Interface mutations in a minibinder against an iron-containing alcohol dehydrogenase

The starting design was a 93-residue helical minibinder that lay with its second and third helices against an iron-containing alcohol dehydrogenase from Eubacteriales. The target sequence may represent one domain of the enzyme.

Target: MTRDFTPDYNSGLAHAIFYALTKYPVIEEKHLHGEVVGFGVLFALLCDEQEEEFLKIYKLNKQLGLPTKLSEIDITPDEFRETITRIPFMSDVNHYPYPITEDMLYQAWNRLKKMSVL

Starting design: GKKEIKEKYKEALKKYDKKKKKLIKKILKKYPGEKGEKLAKEIEEDFEIVRKIYGSLIIFHLESEDFDEEEALRAISDADKIFDKVEEFYENL

Structure prediction before any mutation:
Amino acid sequence: MTRDFTPDYNSGLAHAIFYALTKYPVIEEKHLHGEVVGFGVLFALLCDEQEEEFLKIYKLNKQLGLPTKLSEIDITPDEFRETITRIPFMSDVNHYPYPITEDMLYQAWNRLKKMSVL
Amino acid sequence: GKKEIKEKYKEALKKYDKKKKKLIKKILKKYPGEKGEKLAKEIEEDFEIVRKIYGSLIIFHLESEDFDEEEALRAISDADKIFDKVEEFYENL
């Protein structure tokens, strides 16, 4: 039951990703808060190694026309690399049950890029 | 404050449940049989996923020491838009 609600303990990371991205004005100017948080949920699920739930959310986002890749939120790879450097130090992830690291975020990003090619 | 946001969230949940049930009725009428049943299950799953994601975010705001009412209201408003997208997808099949 709580596993069906598992994005909740990952919501801190999804929110951290959204908040870190707001450094770039395009996020607030062109995108719904919820669609960027939903993009962040994809990363949170991958960092938590929840492959099946990741695929469900990925499919849902694709079906609804919600972002599944950086270009769809108008963020360049360089901008996202800079964003990744800030996320591990944000208070939103301080009380996470495990450390959030740059390496975890890069691994999640690489996994997501493989889906976008397919 | 938080009390007002909690009430708005409760009202939103009731609205989403009504939207879901109404959509499922339309789908089952348009697609009798096995196809309609499959679509109804997909609608249930999609609504539940959206509820989990955005409900969790709203609860996160409500439990935050740095509660920001405007951000909580925006989260509720964004959830409405995402549920509308789910409804629109199935209505345009």

Helix 2 ran past target His15, Val37, Ile57 and Leu60. Helix 3 reached from target Glu28 and His33 to Leu64 and Leu66. All structures and binding effects were computed, and experiments might show something different. Each step mutated the working design, meaning the highest-ranked sequence up to that point.

Step 1 combined Asp78Leu and Ile82Asp in helix 3. Asp78 had hydrogen-bonded to the backbone of target His33 and Gly34, and Ile82 had rested on target Leu66. The pair ranked far lower and was discarded. No reliable pose emerged, but removing a polar anchor and placing a charge beside a leucine could both have contributed.

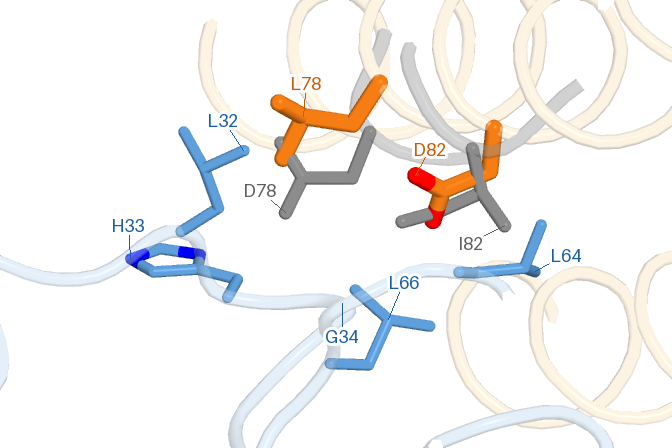
Asp78Leu and Ile82Asp, with old side chains in gray and new ones in orange, near target His33, Gly34 and Leu66 in blue. Each close-up shows one of several predicted models, with close polar atoms joined by dashes; the description keeps to bonds found in a majority of the models.

Step 2 changed the same backbone-binding aspartate alone, with Asp78Asn. This was predicted to weaken binding, and Asp78 stayed. Asparagine still touched target His33 but made neither hydrogen bond, suggesting that this stretch of backbone preferred a carboxylate to a similarly sized amide.

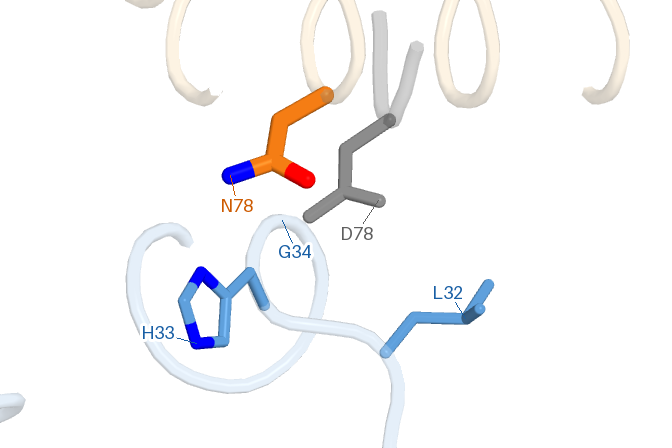
Asp78Asn beside target Leu32, His33 and Gly34.

In step 3, Val86Glu replaced a helix 3 valine that lay against target Leu64. The variant ranked lower and was dropped. Its placement was uncertain, though a charged group was probably a poor partner for the leucine.

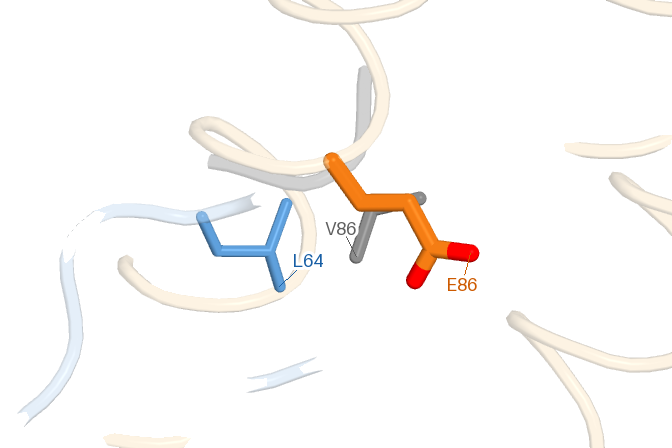
Val86Glu next to target Leu64.

Step 4 introduced Glu71Met and Ala75Ser in helix 3. Glu71 had only grazed target His33, and Ala75 had no consistent partner. The pair was predicted to improve binding and entered the working design. Met71 met target Phe18 and His33, while Ser75 hydrogen-bonded to that histidine. Binder Arg74 gained hydrogen bonds to the backbone of target Glu28 and His31, although Asp78 lost hold of target Gly34. The gain may have come from methionine covering the aromatic rings, from the serine hydroxyl, or from both.

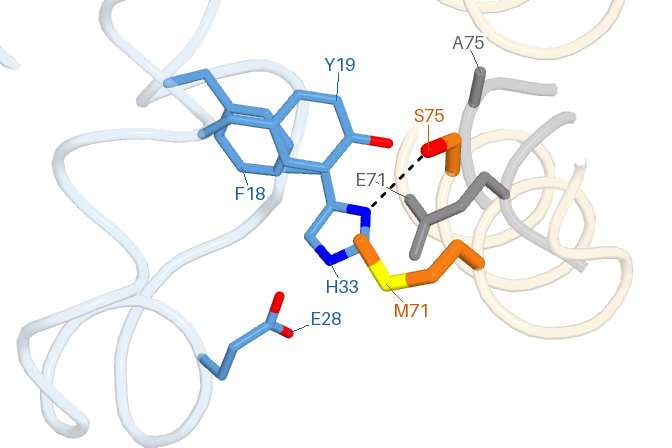
Glu71Met and Ala75Ser with target Phe18, Tyr19, Glu28 and His33.

Step 5 made Lys52Asp and Ile53Phe in helix 2. Lys52 had leaned on target Tyr9, and Ile53 had brushed target Tyr9, Gly34, Val37 and Gly38. Predicted binding weakened, so neither was kept. Phe53 settled against target Val37, Gly38 and Val41, but Asp52 scarcely reached the tyrosine, and binder Tyr54 and Arg74 each lost a hydrogen bond to the target backbone. These losses may have outweighed the added packing.

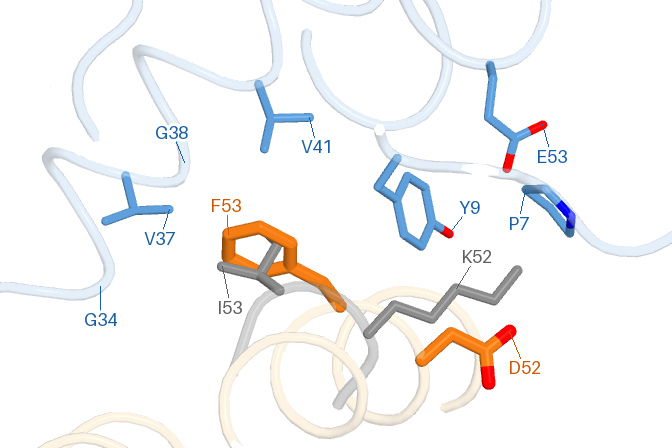
Lys52Asp and Ile53Phe near target Tyr9, Val37, Gly38 and Val41.

Step 6 comprised Asp46His and Phe60Tyr in helix 2 and Arg74Trp in helix 3. Asp46 had contacted target Leu60 and Gln63, and Phe60 had touched target His15, Tyr19 and Asp92. Arg74 had formed a salt bridge with target Glu28 alongside its backbone bonds. The combination ranked lower and was set aside. His46 preserved the old contacts and Tyr60 hydrogen-bonded to target Asp92, but Trp74 retained only packing against target His33. Loss of the arginine's polar network was a plausible cause.

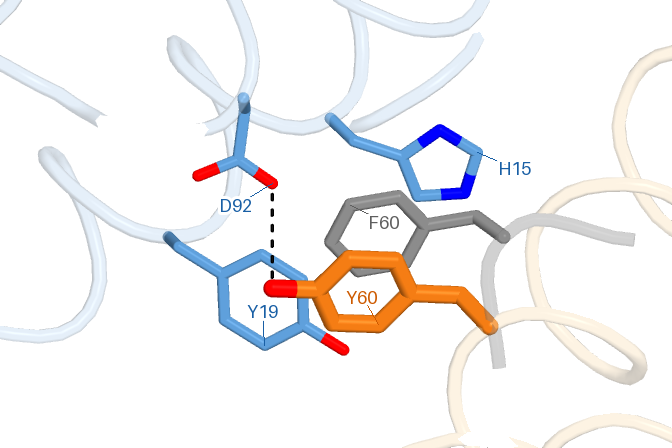
Phe60Tyr among target His15, Tyr19 and Asp92.

Step 7 placed Lys52Arg, Leu57His and Phe60Asn along helix 2. The lysine had contacted target Tyr9, the leucine target His15, His33 and Val37, and the phenylalanine target His15, Tyr19 and Asp92. This variant ranked higher and became the working design. Arg52 formed salt bridges with target Asp8 and Glu53 and hydrogen-bonded to target Tyr9. His57 hydrogen-bonded to target His15 while lying against Phe18 and Val37, and Asn60 bonded to the backbone of target Ser11. This partly polar surface appeared to reward well-placed hydrogen bonds, though the individual contributions were not separated.

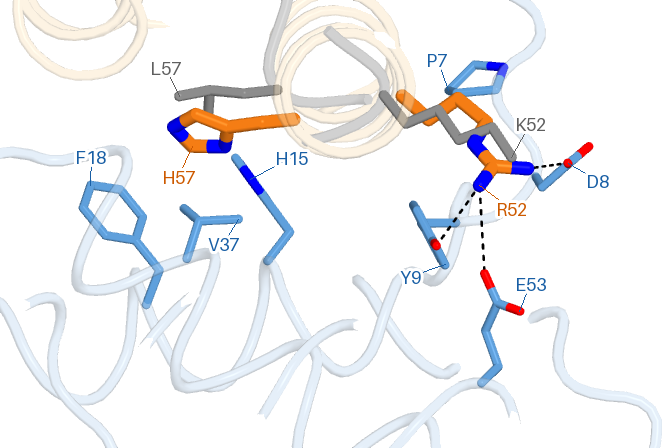
Lys52Arg and Leu57His with target Asp8, Tyr9, His15, Phe18, Val37 and Glu53.

Step 8 applied Arg74Asn, Ile82Leu and Val86Glu. Arg74 had engaged target Glu28, His31 and His33, Ile82 target Leu32 and Leu66, and Val86 target Leu64. The set was predicted to impair binding severely and was rejected. The complex could not be modelled with confidence. Val86Glu had already been unfavorable alone, and shortening the arginine may have added to the cost.

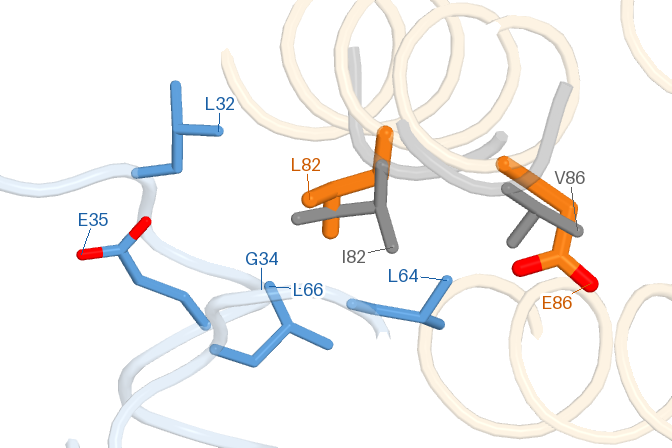
Ile82Leu and Val86Glu near target Leu32, Leu64 and Leu66.

In step 9, His57Tyr, Asn60Lys and Ser75Ala replaced residues that hydrogen-bonded to target His15, Ser11 and His33, respectively. The result ranked far lower and was not retained. Tyr57 still packed in the same site and bonded to target His15 through its own backbone, but all three original side-chain bonds disappeared, as did the salt bridge from Arg52 to target Glu53. Together these losses probably explained the drop.

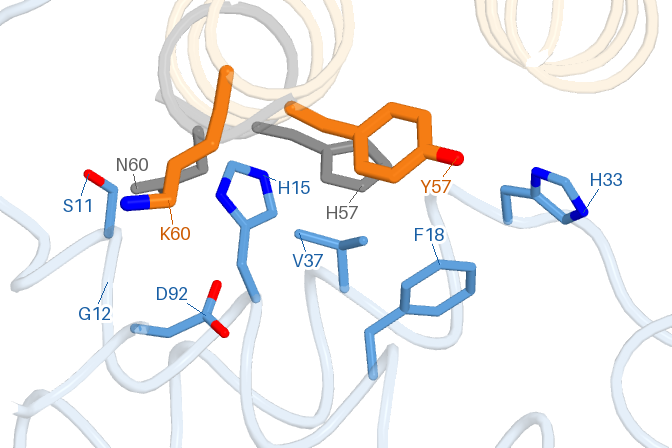
His57Tyr and Asn60Lys beside target Ser11, His15, Phe18 and Val37.

Step 10 paired Ile49Val with His57Asp in helix 2. Ile49 had sat on target Ile57 and Leu60, and His57 among target His15, Phe18 and Val37. Binding was predicted to weaken greatly, and both were dropped. Val49 kept its partners and added target Lys56, whereas Asp57 held only target Val37, and Arg52 lost its bridge to target Asp8. Aspartate was probably too short and too polar to stand in for the histidine ring.

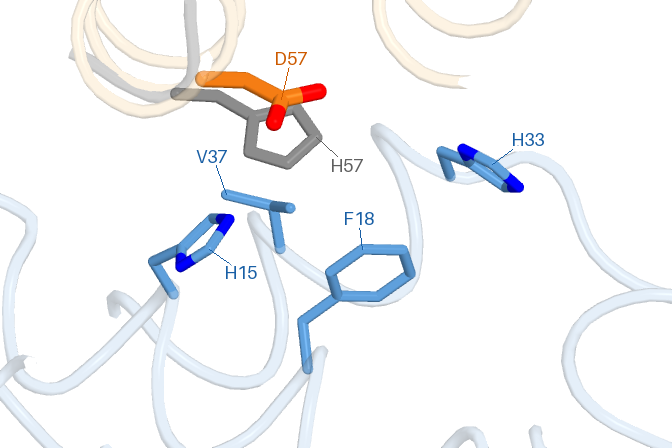
His57Asp with target His15, Phe18, His33 and Val37.

Step 11 tested His61Leu in helix 2, where the histidine had touched target His15 and hydrogen-bonded to target Tyr19. The ranking was essentially unchanged, and His61 remained. Leucine lay against both residues without the hydrogen bond, suggesting that packing was sufficient here.

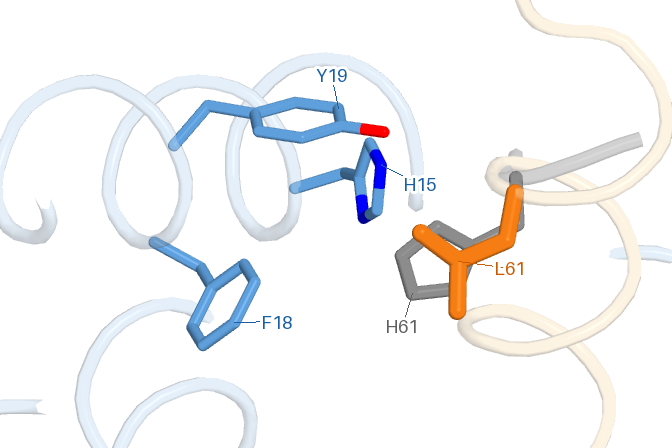
His61Leu near target His15, Phe18 and Tyr19.

Step 12 joined Lys6Met and Lys10Leu in helix 1 with Ile82Val. Lys10 had rested on target Phe5, which Lys6 only skimmed, and Ile82 had spanned target Leu32 and Leu66. The variant ranked far lower and was discarded. Neither new helix 1 residue held a steady contact, and Val82 hardly reached the leucines. Lost packing at either site could have been responsible.

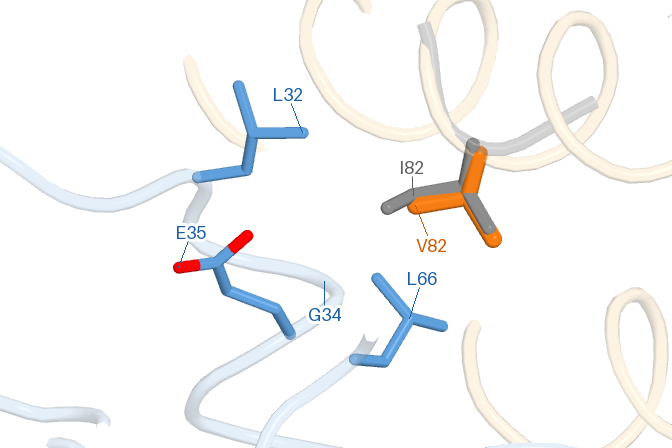
Ile82Val beside target Leu32, Gly34, Glu35 and Leu66.

Step 13 made His57Trp, Asp78Leu and Phe89Ser. His57 had bonded to target His15 and Asp78 to the backbone of target His33, while Phe89, in helix 3, had covered target Gln63. The mutations were predicted to impair binding sharply, and none was kept. With no dependable pose, the cause remained unclear, although every variant lacking Asp78 had ranked lower.

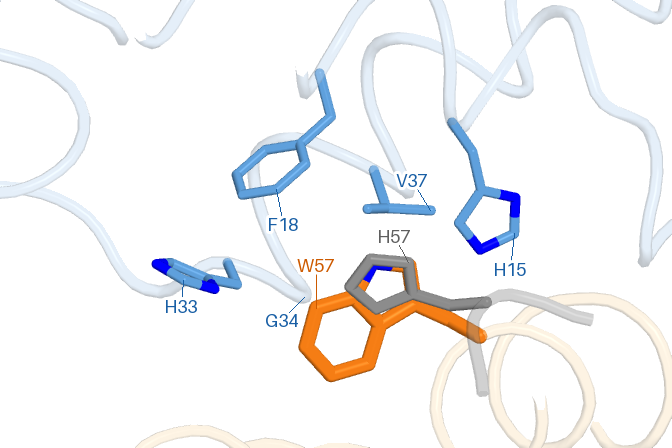
His57Trp among target His15, Phe18, His33 and Val37.

In step 14, Val50Leu lengthened a helix 2 residue that only just reached target Leu60. It was predicted to strengthen binding and was carried forward. Leu50 made fuller contact with that leucine, and binder Tyr54 gained contact with target Val37. The extra carbon probably filled a small hydrophobic gap.

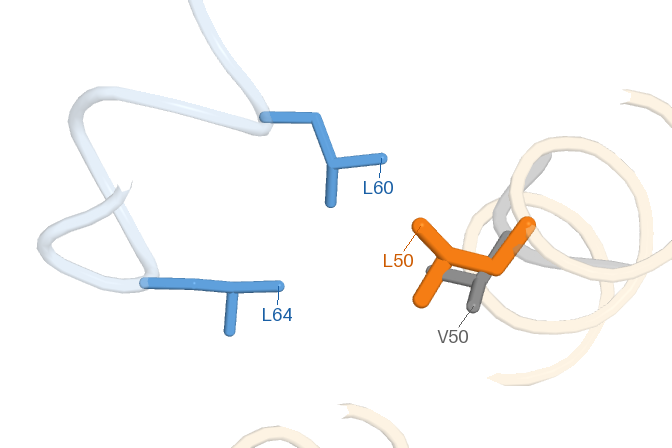
Val50Leu next to target Leu60 and Leu64.

Step 15 combined Ile59Thr and His61Asp in helix 2. Ile59 had lain against Phe5 and Pro7 in a target loop, and His61 against target His15. The pair ranked lower and was rejected. Thr59 lost touch with the loop. Asp61 hydrogen-bonded to target His15 and Tyr19, but binder His57 lost its own bond to that histidine. The new bonds apparently did not repay these losses.

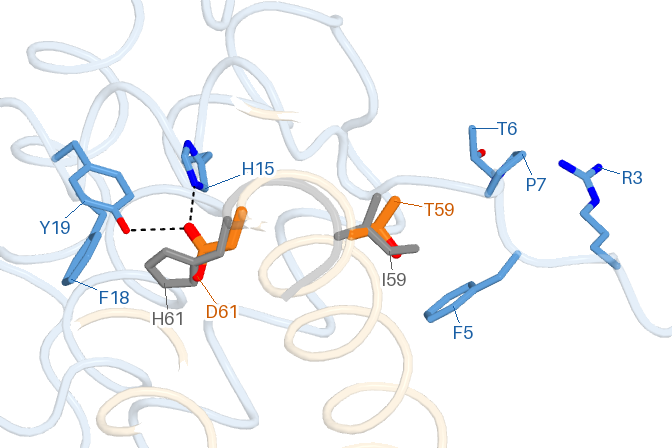
Ile59Thr and His61Asp with target Phe5, Pro7, His15 and Tyr19.

Step 16 introduced Lys6Leu, Asn60Glu and Lys85Arg. Lys6 had grazed target Phe5, Asn60 had bonded to target Ser11, and Lys85, in helix 3, had touched target Leu66. Predicted binding was about the same, so the working design stood. Leu6 had no stable partner, and Glu60 gave up the hydrogen bonds and sat near the like charge of target Asp92. Arg85 formed a salt bridge with target Glu35 and bonded to the backbone of target Gly65. Gains and losses may have cancelled.

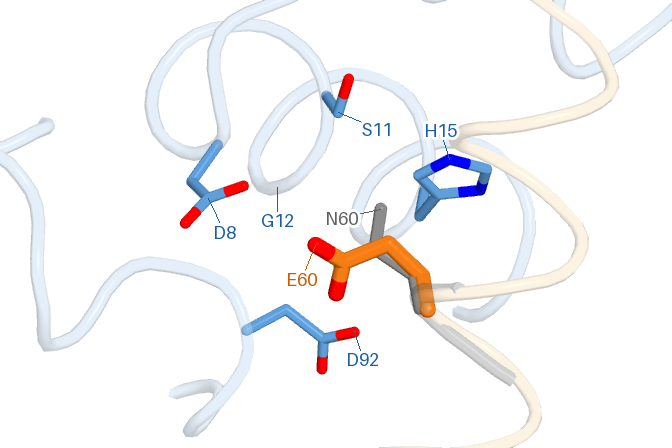
Asn60Glu near target Ser11, His15 and Asp92.

The best design overall came from step 14 and ranked far higher than the start, with a confidently predicted interface. It carried Val50Leu, Lys52Arg, Leu57His, Phe60Asn, Glu71Met and Ala75Ser.

Final design: GKKEIKEKYKEALKKYDKKKKKLIKKILKKYPGEKGEKLAKEIEEDFEILRRIYGSHIINHLESEDFDEEMALRSISDADKIFDKVEEFYENL

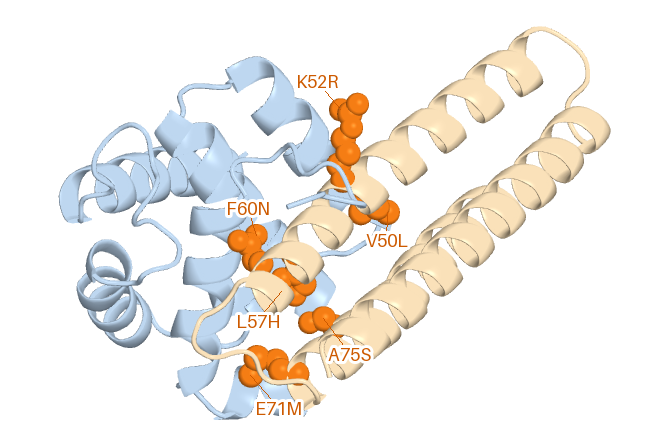
The final complex, with the target in pale blue, the binder in pale orange and side chains that differ from the start as orange spheres.

The predictions favored specific polar contacts flanked by hydrophobic packing, although most positions were tested only in combination. On helix 2, this meant arginine at 52 for target Asp8, histidine at 57 for target His15, and a neutral hydrogen-bonding residue at 60 for target Ser11. On helix 3, it meant arginine at 74, serine at 75 and aspartate at 78 to hold the target segment from Glu28 to His33. Nonpolar side chains with enough reach were favored at 49 and 50 against target Leu60, at 59 against target Phe5 and Pro7, at 71 against target Phe18, and at 82 and 86 against target Leu32 and Leu64. Position 61 accepted histidine or leucine. The predictions argued against replacing Asp78 or putting glutamate at 86 and, less directly, against replacing Arg74, His57 or Ile82 or placing aspartate at 52 or 61.